# Redesigning a minibinder against HU

The starting design is a 94-residue minibinder with three helices, aimed at the DNA-binding protein HU from Mycoplasmopsis cynos.

Target: MTKKDFVAQVAEMTEDTLNLSPKQVNEVLETMLFVLKEQLLIEDSVRLSHFGIFSTVVKPQRTIINRFTKQEQVVPQKRIIKYKPSKYLRDLINFK

Starting design: GEEEELSEEDRRALEKARALVFLLHIMADVGPAAFGIEMPEEVMKMLEKLMEKLKSAKTEEAIERVREFAKKLGEAARPWVEKVLEKIEERKKQ

A model of the two together, with the target as the first chain:
Amino acid sequence: MTKKDFVAQVAEMTEDTLNLSPKQVNEVLETMLFVLKEQLLIEDSVRLSHFGIFSTVVKPQRTIINRFTKQEQVVPQKRIIKYKPSKYLRDLINFK
Amino acid sequence: GEEEELSEEDRRALEKARALVFLLHIMADVGPAAFGIEMPEEVMKMLEKLMEKLKSAKTEEAIERVREFAKKLGEAARPWVEKVLEKIEERKKQ
């Protein structure tokens, strides 16, 4: 499923209530993704209600002693992105 | 769970209500974060009530109430949804 197909499906499923065009749904989705990306650059986490939590974890640079070479070894700083699904979403995909 | 004898129309009504809940939650996050415009409290309360109705919607009567309530929520949310969309358009024309 492409983003275009997803957007069209959401627009169709909400036609009776919100009557948004696929273009308008896409603009909301793109704006949400833009905000999410910007917040992940400066925040520890971003919560999307009833979807989940996106977070970054910074693993700091550290120096260890390599047991075999006896030399210092630098492990560089690394950022990773984590996603924790909400209970609502986990229950939904298990038909609860 | 009970035995599933829901009509295709009833199953579709539940799916549509879930899609509405999903889209409104996205917009409730986007409006404040992007533009500083909060979803009205009464619309948020209706959204929460629809979620409660969805959890217990197992009979034709309950599903019809979900359908009717989703339409009311859409109508109540529409002025705010249009404001969010207007702000998105304004940003794109900068």

The binder's first helix lies across a largely hydrophobic surface, while its second reaches HU His50 and Tyr88 and its third runs past HU Gln24 and Glu27. Target residues carry the prefix HU; all others are the binder's.

All structures and binding effects here are computed, not measured, and may be mistaken. Each round is compared with the parent sequence, the best design up to then.

## Round 1

Leu20 touches HU Thr17 and Leu18, Leu23 touches HU Val10 and Leu18, and Asp29 meets HU Leu48. What do L20M, L23K and D29N do together?

They bring a large predicted loss and are dropped. The model cannot place the variant reliably. Burying lysine's charge among hydrophobic residues is a plausible cause, though no swap is tested alone.

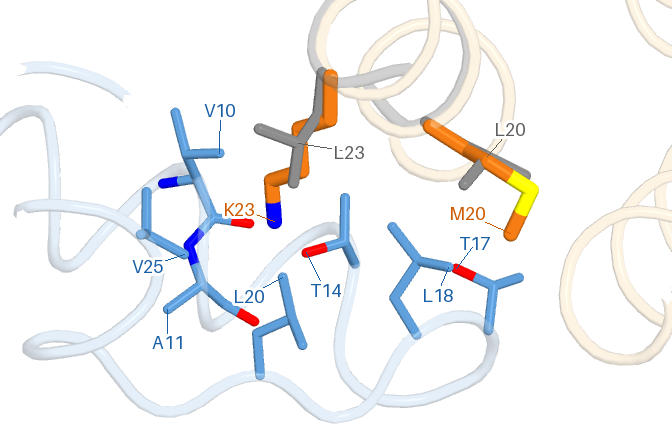
L23K and L20M, overlaid on the parent's pose near HU Val10, Thr17 and Leu18, with old side chains gray, new ones orange and target residues blue. The close-ups each come from a single predicted structure, whose polar contacts are dashed; the discussion ignores those that don't recur across predictions.

## Round 2

Met51 rests against HU His50 and Tyr88, and Ala70 grazes HU Thr17. How do M51A and A70S fare?

The prediction is about level, so the parent sequence stays. Ala51 keeps HU Tyr88 and adds a backbone hydrogen bond, perhaps offsetting its shorter reach. Ser70 remains marginal.

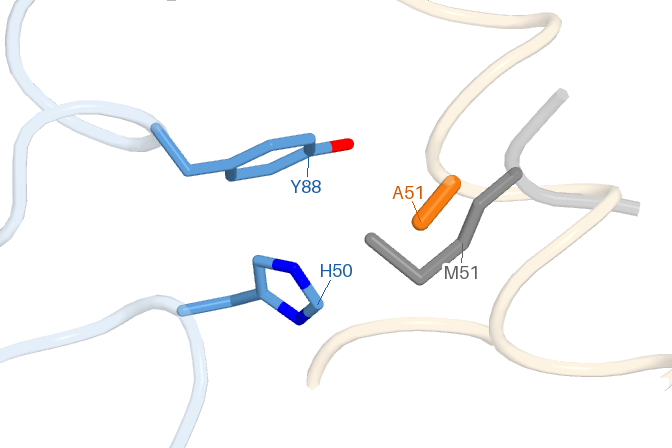
M51A beside HU His50 and Tyr88.

## Round 3

Ile26 contacts HU Met32, and Asp29 contacts HU Leu48. What follows from I26V with D29N?

The pair comes out ahead in the prediction and is kept. Val26 nestles among HU Val28, Leu29, Met32 and Phe51, while Asn29 adds a hydrogen bond to the HU Ser49 backbone. A smaller side chain and one less charge may let the helix seat better.

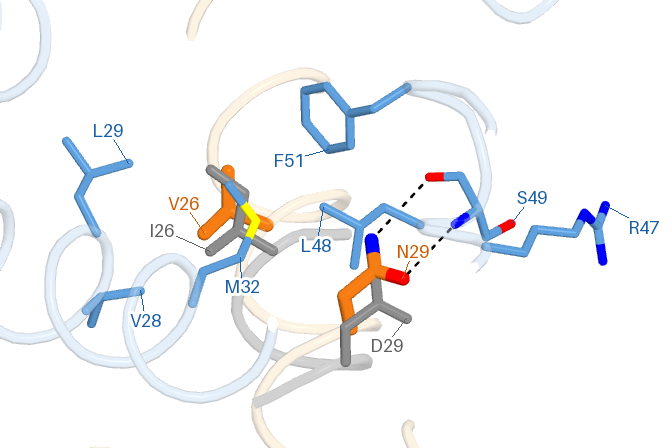
I26V and D29N among HU Val28, Met32, Leu48, Ser49 and Phe51.

## Round 4

Met27 lies against HU Val28, and Ala33 hardly reaches HU Val35. What comes of M27F and A33L?

A predicted gain results, and both swaps carry forward. Phe27 spans HU Leu20 and Val28, and Leu33 settles against HU Val35. Together they probably cover more hydrophobic surface.

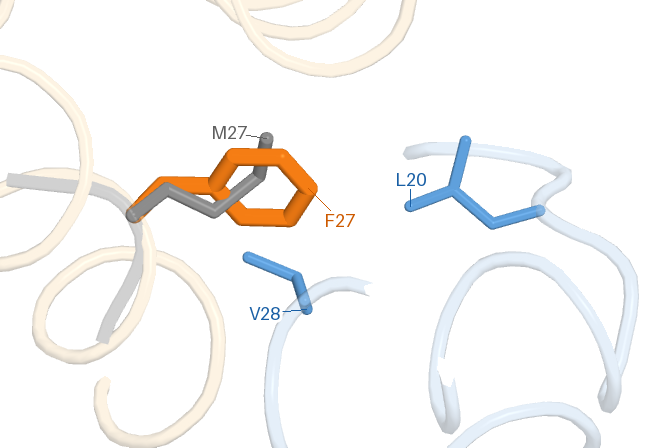
M27F beside HU Leu20 and Val28.

## Round 5

Ala34 skims HU Thr31 and Val35, and Lys55 skims HU Lys96. Do A34E and K55R matter?

The predicted effect is negligible, and neither is kept. Glu34 meets HU Val35 and Arg55 meets HU Lys96, but neither partner offers a complementary charge.

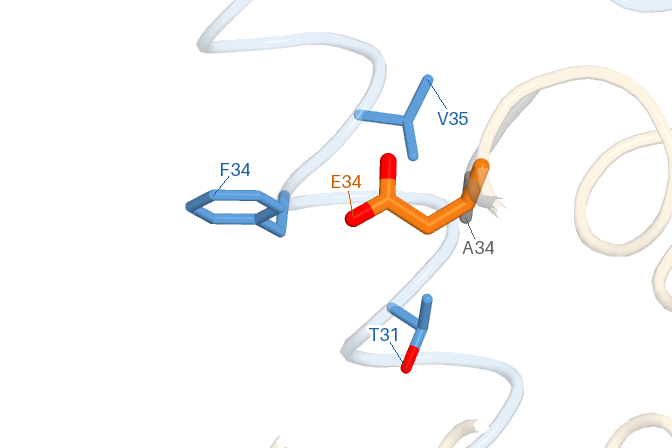
A34E near HU Thr31, Phe34 and Val35.

## Round 6

Phe22 sits among HU Phe6, Val10, Leu29 and Phe51, while Glu75 brushes HU Thr17. What happens with F22D and E75P?

The variant comes out far behind in the prediction and is discarded. No dependable binding pose emerges. Aspartate could bury a charge in a hydrophobic pocket, and proline could disrupt the third helix; either might be responsible.

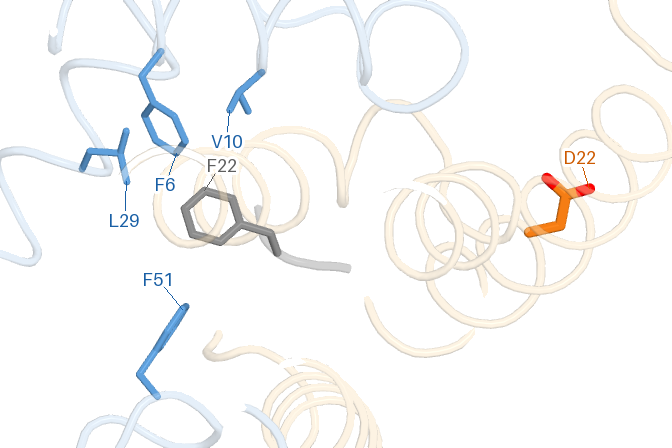
F22D, overlaid on the parent's pose among HU Phe6, Val10, Leu29 and Phe51.

## Round 7

Lys45 has no lasting target contact, and Arg78 hydrogen-bonds to the HU Thr17 backbone. What do K45E and R78K change?

The prediction hardly moves, leaving the parent sequence in place. Glu45 stays clear of the target, and Lys78 bonds to the HU Leu18 backbone instead, apparently an even trade.

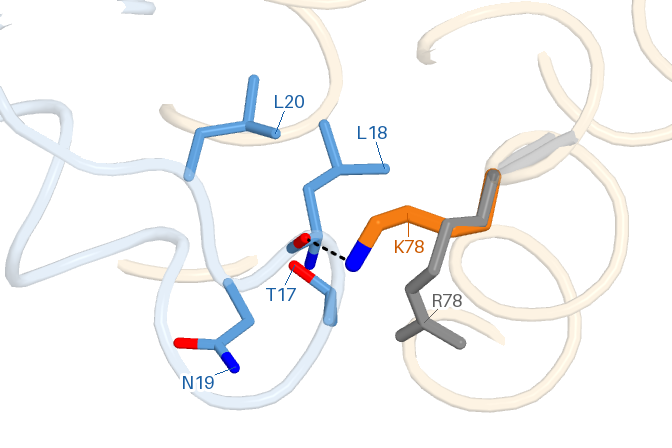
R78K beside HU Thr17 and Leu18.

## Round 8

His25 hydrogen-bonds to HU His50 and touches HU Phe51, while Phe27 covers HU Leu20 and Val28. How do H25S and F27M compare?

They tie with the parent sequence in the prediction and are set aside. Ser25 preserves histidine's contacts, and Met44, Leu47 and Glu48 now reach HU His50. Met27 gives up HU Leu20, so opposing effects may cancel.

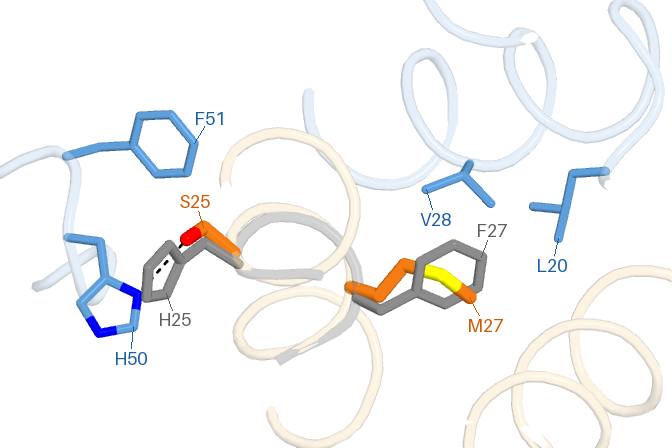
H25S and F27M with HU Leu20, Val28, His50 and Phe51.

## Round 9

Met51 leans on HU Tyr88, and Glu75 is only just in reach of HU Thr17. What about M51I and E75L?

There is no clear predicted change, and neither is retained. Ile51 keeps the tyrosine contact and Leu75 stays peripheral, so the target probably sees much the same surface.

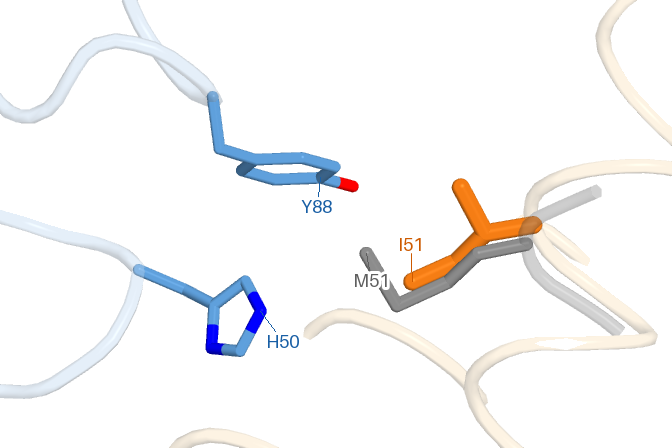
M51I near HU His50 and Tyr88.

## Round 10

Phe22 occupies the pocket of HU Phe6, Val10, Leu29 and Phe51, and Met51 touches HU Tyr88. Where do F22N and M51I lead?

The predicted result is about even, so the parent sequence remains. Ile51 holds its contact, but Asn22 makes no stable ones, and the contacts do not explain why this costs so little. Round 6 thus likely reflects the charge or the proline more than the missing ring.

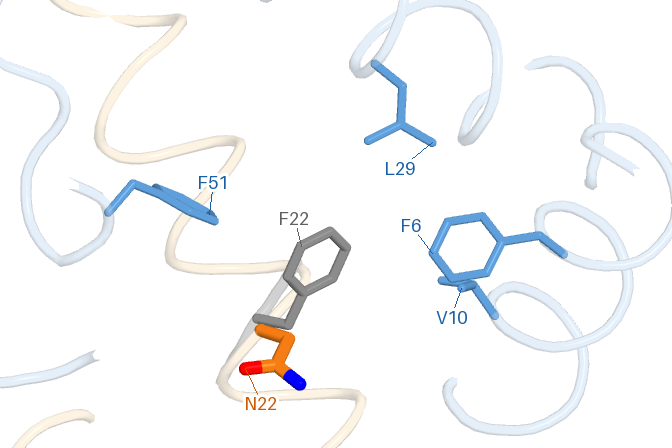
F22N amid HU Phe6, Val10, Leu29 and Phe51.

## Round 11

His25 engages HU His50 and Phe51, Pro32 has no regular partner, and Lys55 grazes HU Lys96. What do H25S, P32R and K55L yield?

The predicted effect is positive, and all three enter the parent sequence. Ser25 keeps its partners, Arg32 hydrogen-bonds to the HU Arg47 backbone, and Leu55 lies against HU Tyr88, Asp91 and Leu92. The new bond and hydrophobic contact may both help, though their shares are unknown.

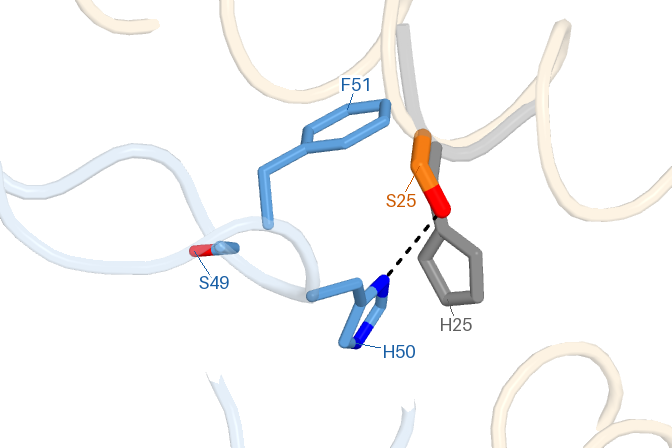
H25S beside HU Ser49, His50 and Phe51.

## Round 12

Arg78 bonds to the HU Thr17 backbone, and Lys92 forms a salt bridge with HU Glu27. What is the effect of R78Q and K92N?

The prediction stays flat, and the swaps are left out. Gln78 touches HU Leu18 and bonds to the HU Asn19 backbone. Asn92 loses the salt bridge, which may be worth little at this edge.

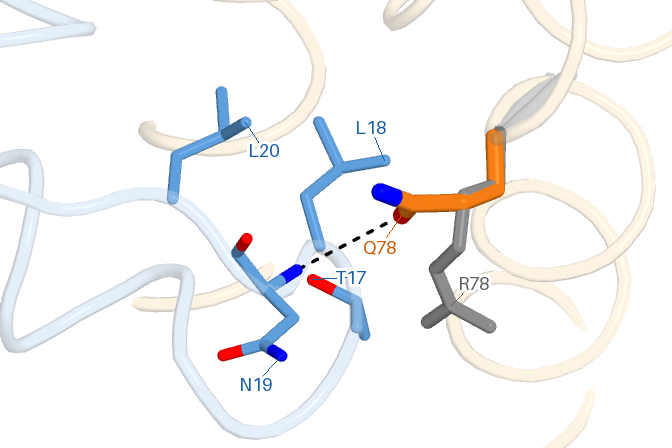
R78Q along HU Thr17, Leu18 and Asn19.

## Round 13

Arg18 rests on HU Leu92, and Glu48 hydrogen-bonds to HU His50. Do R18M and E48H shift anything?

Neither a predicted gain nor a loss appears, so the parent sequence stands. Both replacements reproduce the old contacts, suggesting that charge is not essential to either.

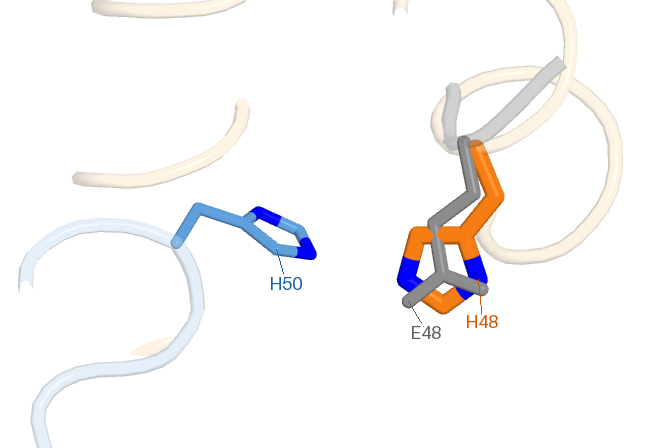
E48H beside HU His50.

## Round 14

Leu54 brushes HU Tyr88 and Phe95, and Lys92 pairs with HU Glu27. How do L54F and K92R turn out?

They finish level in the prediction and are not adopted. Phe54 contacts HU Tyr88, Leu92 and Phe95, while Arg92 keeps the salt bridge but nears the positive HU Lys23. Repulsion may offset the extra packing.

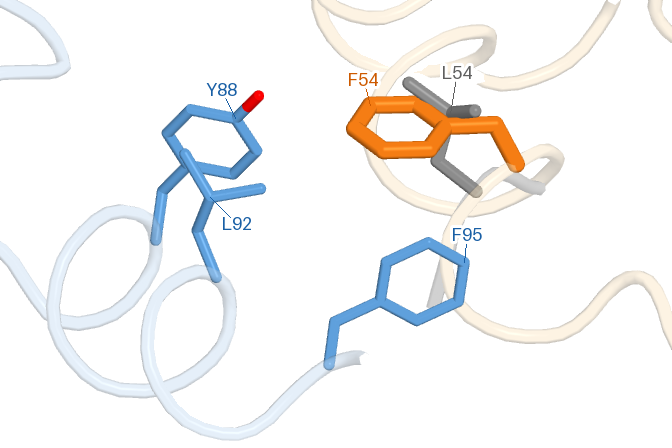
L54F among HU Tyr88, Leu92 and Phe95.

## Round 15

Leu23 touches HU Val10, Thr14, Leu18 and Val25, and Leu54 skims HU Tyr88 and Phe95. What do L23Q and L54Q bring?

The predicted difference is minimal, and neither is carried on. Gln23 keeps all but HU Thr14, and Gln54 hydrogen-bonds to HU Tyr88. Position 23 seems to tolerate a neutral polar group, consistent with charge being the trouble in round 1.

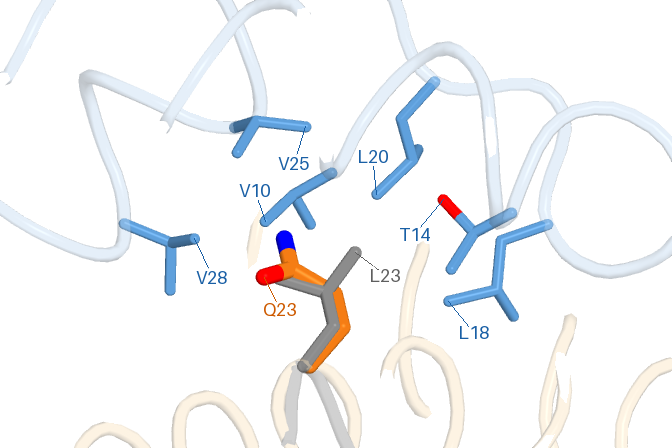
L23Q among HU Val10, Thr14, Leu18 and Val25.

## Round 16

Glu48 touches and hydrogen-bonds to HU His50, while Leu54 lightly meets HU Tyr88 and Phe95. What results from E48D and L54I?

The prediction is essentially unchanged, as is the parent sequence. Asp48 retains the bond without the packing, and Ile54 stays at the fringe. These conservative swaps probably preserve what matters.

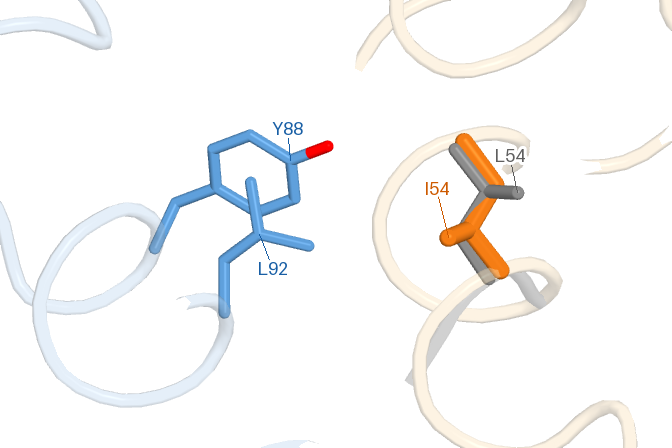
L54I near HU Tyr88 and Leu92.

## Round 17

Ala19 touches HU Met13, Leu47 touches HU His50, and Ile88 touches HU Glu27 and Val28. What do A19K, L47F and I88E do?

They amount to a predicted draw and are not kept. Lys19 extends to HU Gln9 and Val10, Phe47 stays on HU His50, and Glu88 bonds to HU Thr31 but approaches the like-charged HU Glu27. Ser25 and Glu48 lose their bonds to HU His50, possibly cancelling the additions.

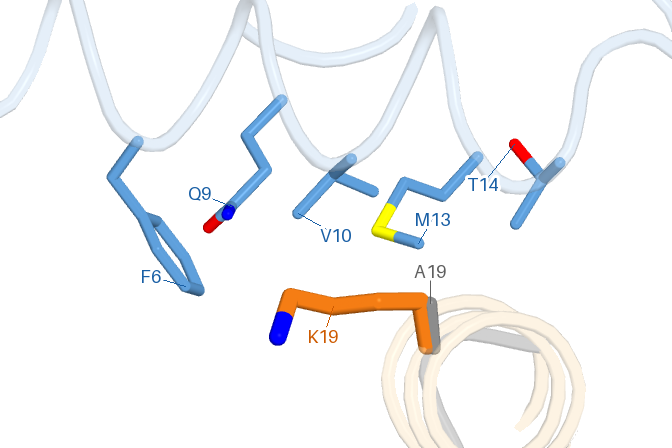
A19K near HU Gln9, Val10 and Met13.

## What the predictions favor against HU

The best design comes from round 11 and carries H25S, I26V, M27F, D29N, P32R, A33L and K55L. It comes out far ahead of the start in the prediction, with a confidently modelled interface.

Final design: GEEEELSEEDRRALEKARALVFLLSVFANVGRLAFGIEMPEEVMKMLEKLMEKLLSAKTEEAIERVREFAKKLGEAARPWVEKVLEKIEERKKQ

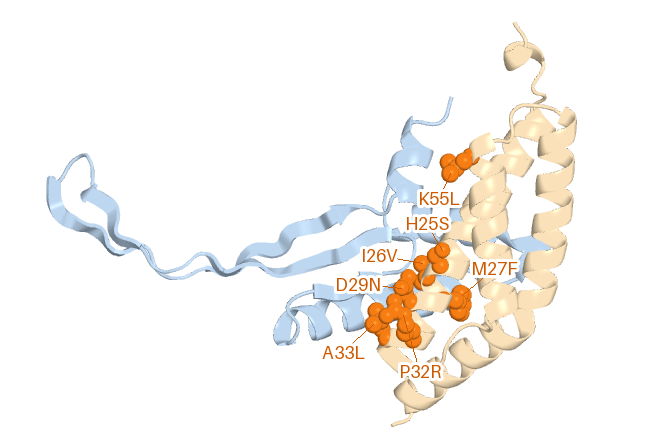
The final complex, with HU pale blue, the binder pale orange and side chains that differ from the start as orange spheres.

The predictions favor a mostly hydrophobic first helix. Leu20, Phe22 and Leu23 cover the region around HU Val10 and Leu18, although neutral amides are tolerated at 22 and 23. The favored combinations put compact Val26 by HU Met32, aromatic Phe27 over HU Leu20 and Val28, and Leu33 on HU Val35. On the second helix, Leu55 suits HU Tyr88 and Leu92.

Hydrogen bonds border this surface: serine or histidine at 25 and Glu48 reach HU His50, while Asn29 and Arg32 reach the backbone at HU Ser49 and Arg47. Positions 48, 51, 54, 78 and 92 accept varied side chains without a predicted gain.

The likeliest things to avoid are charges at 22 or 23 and proline within the third helix, though each appears only alongside other swaps.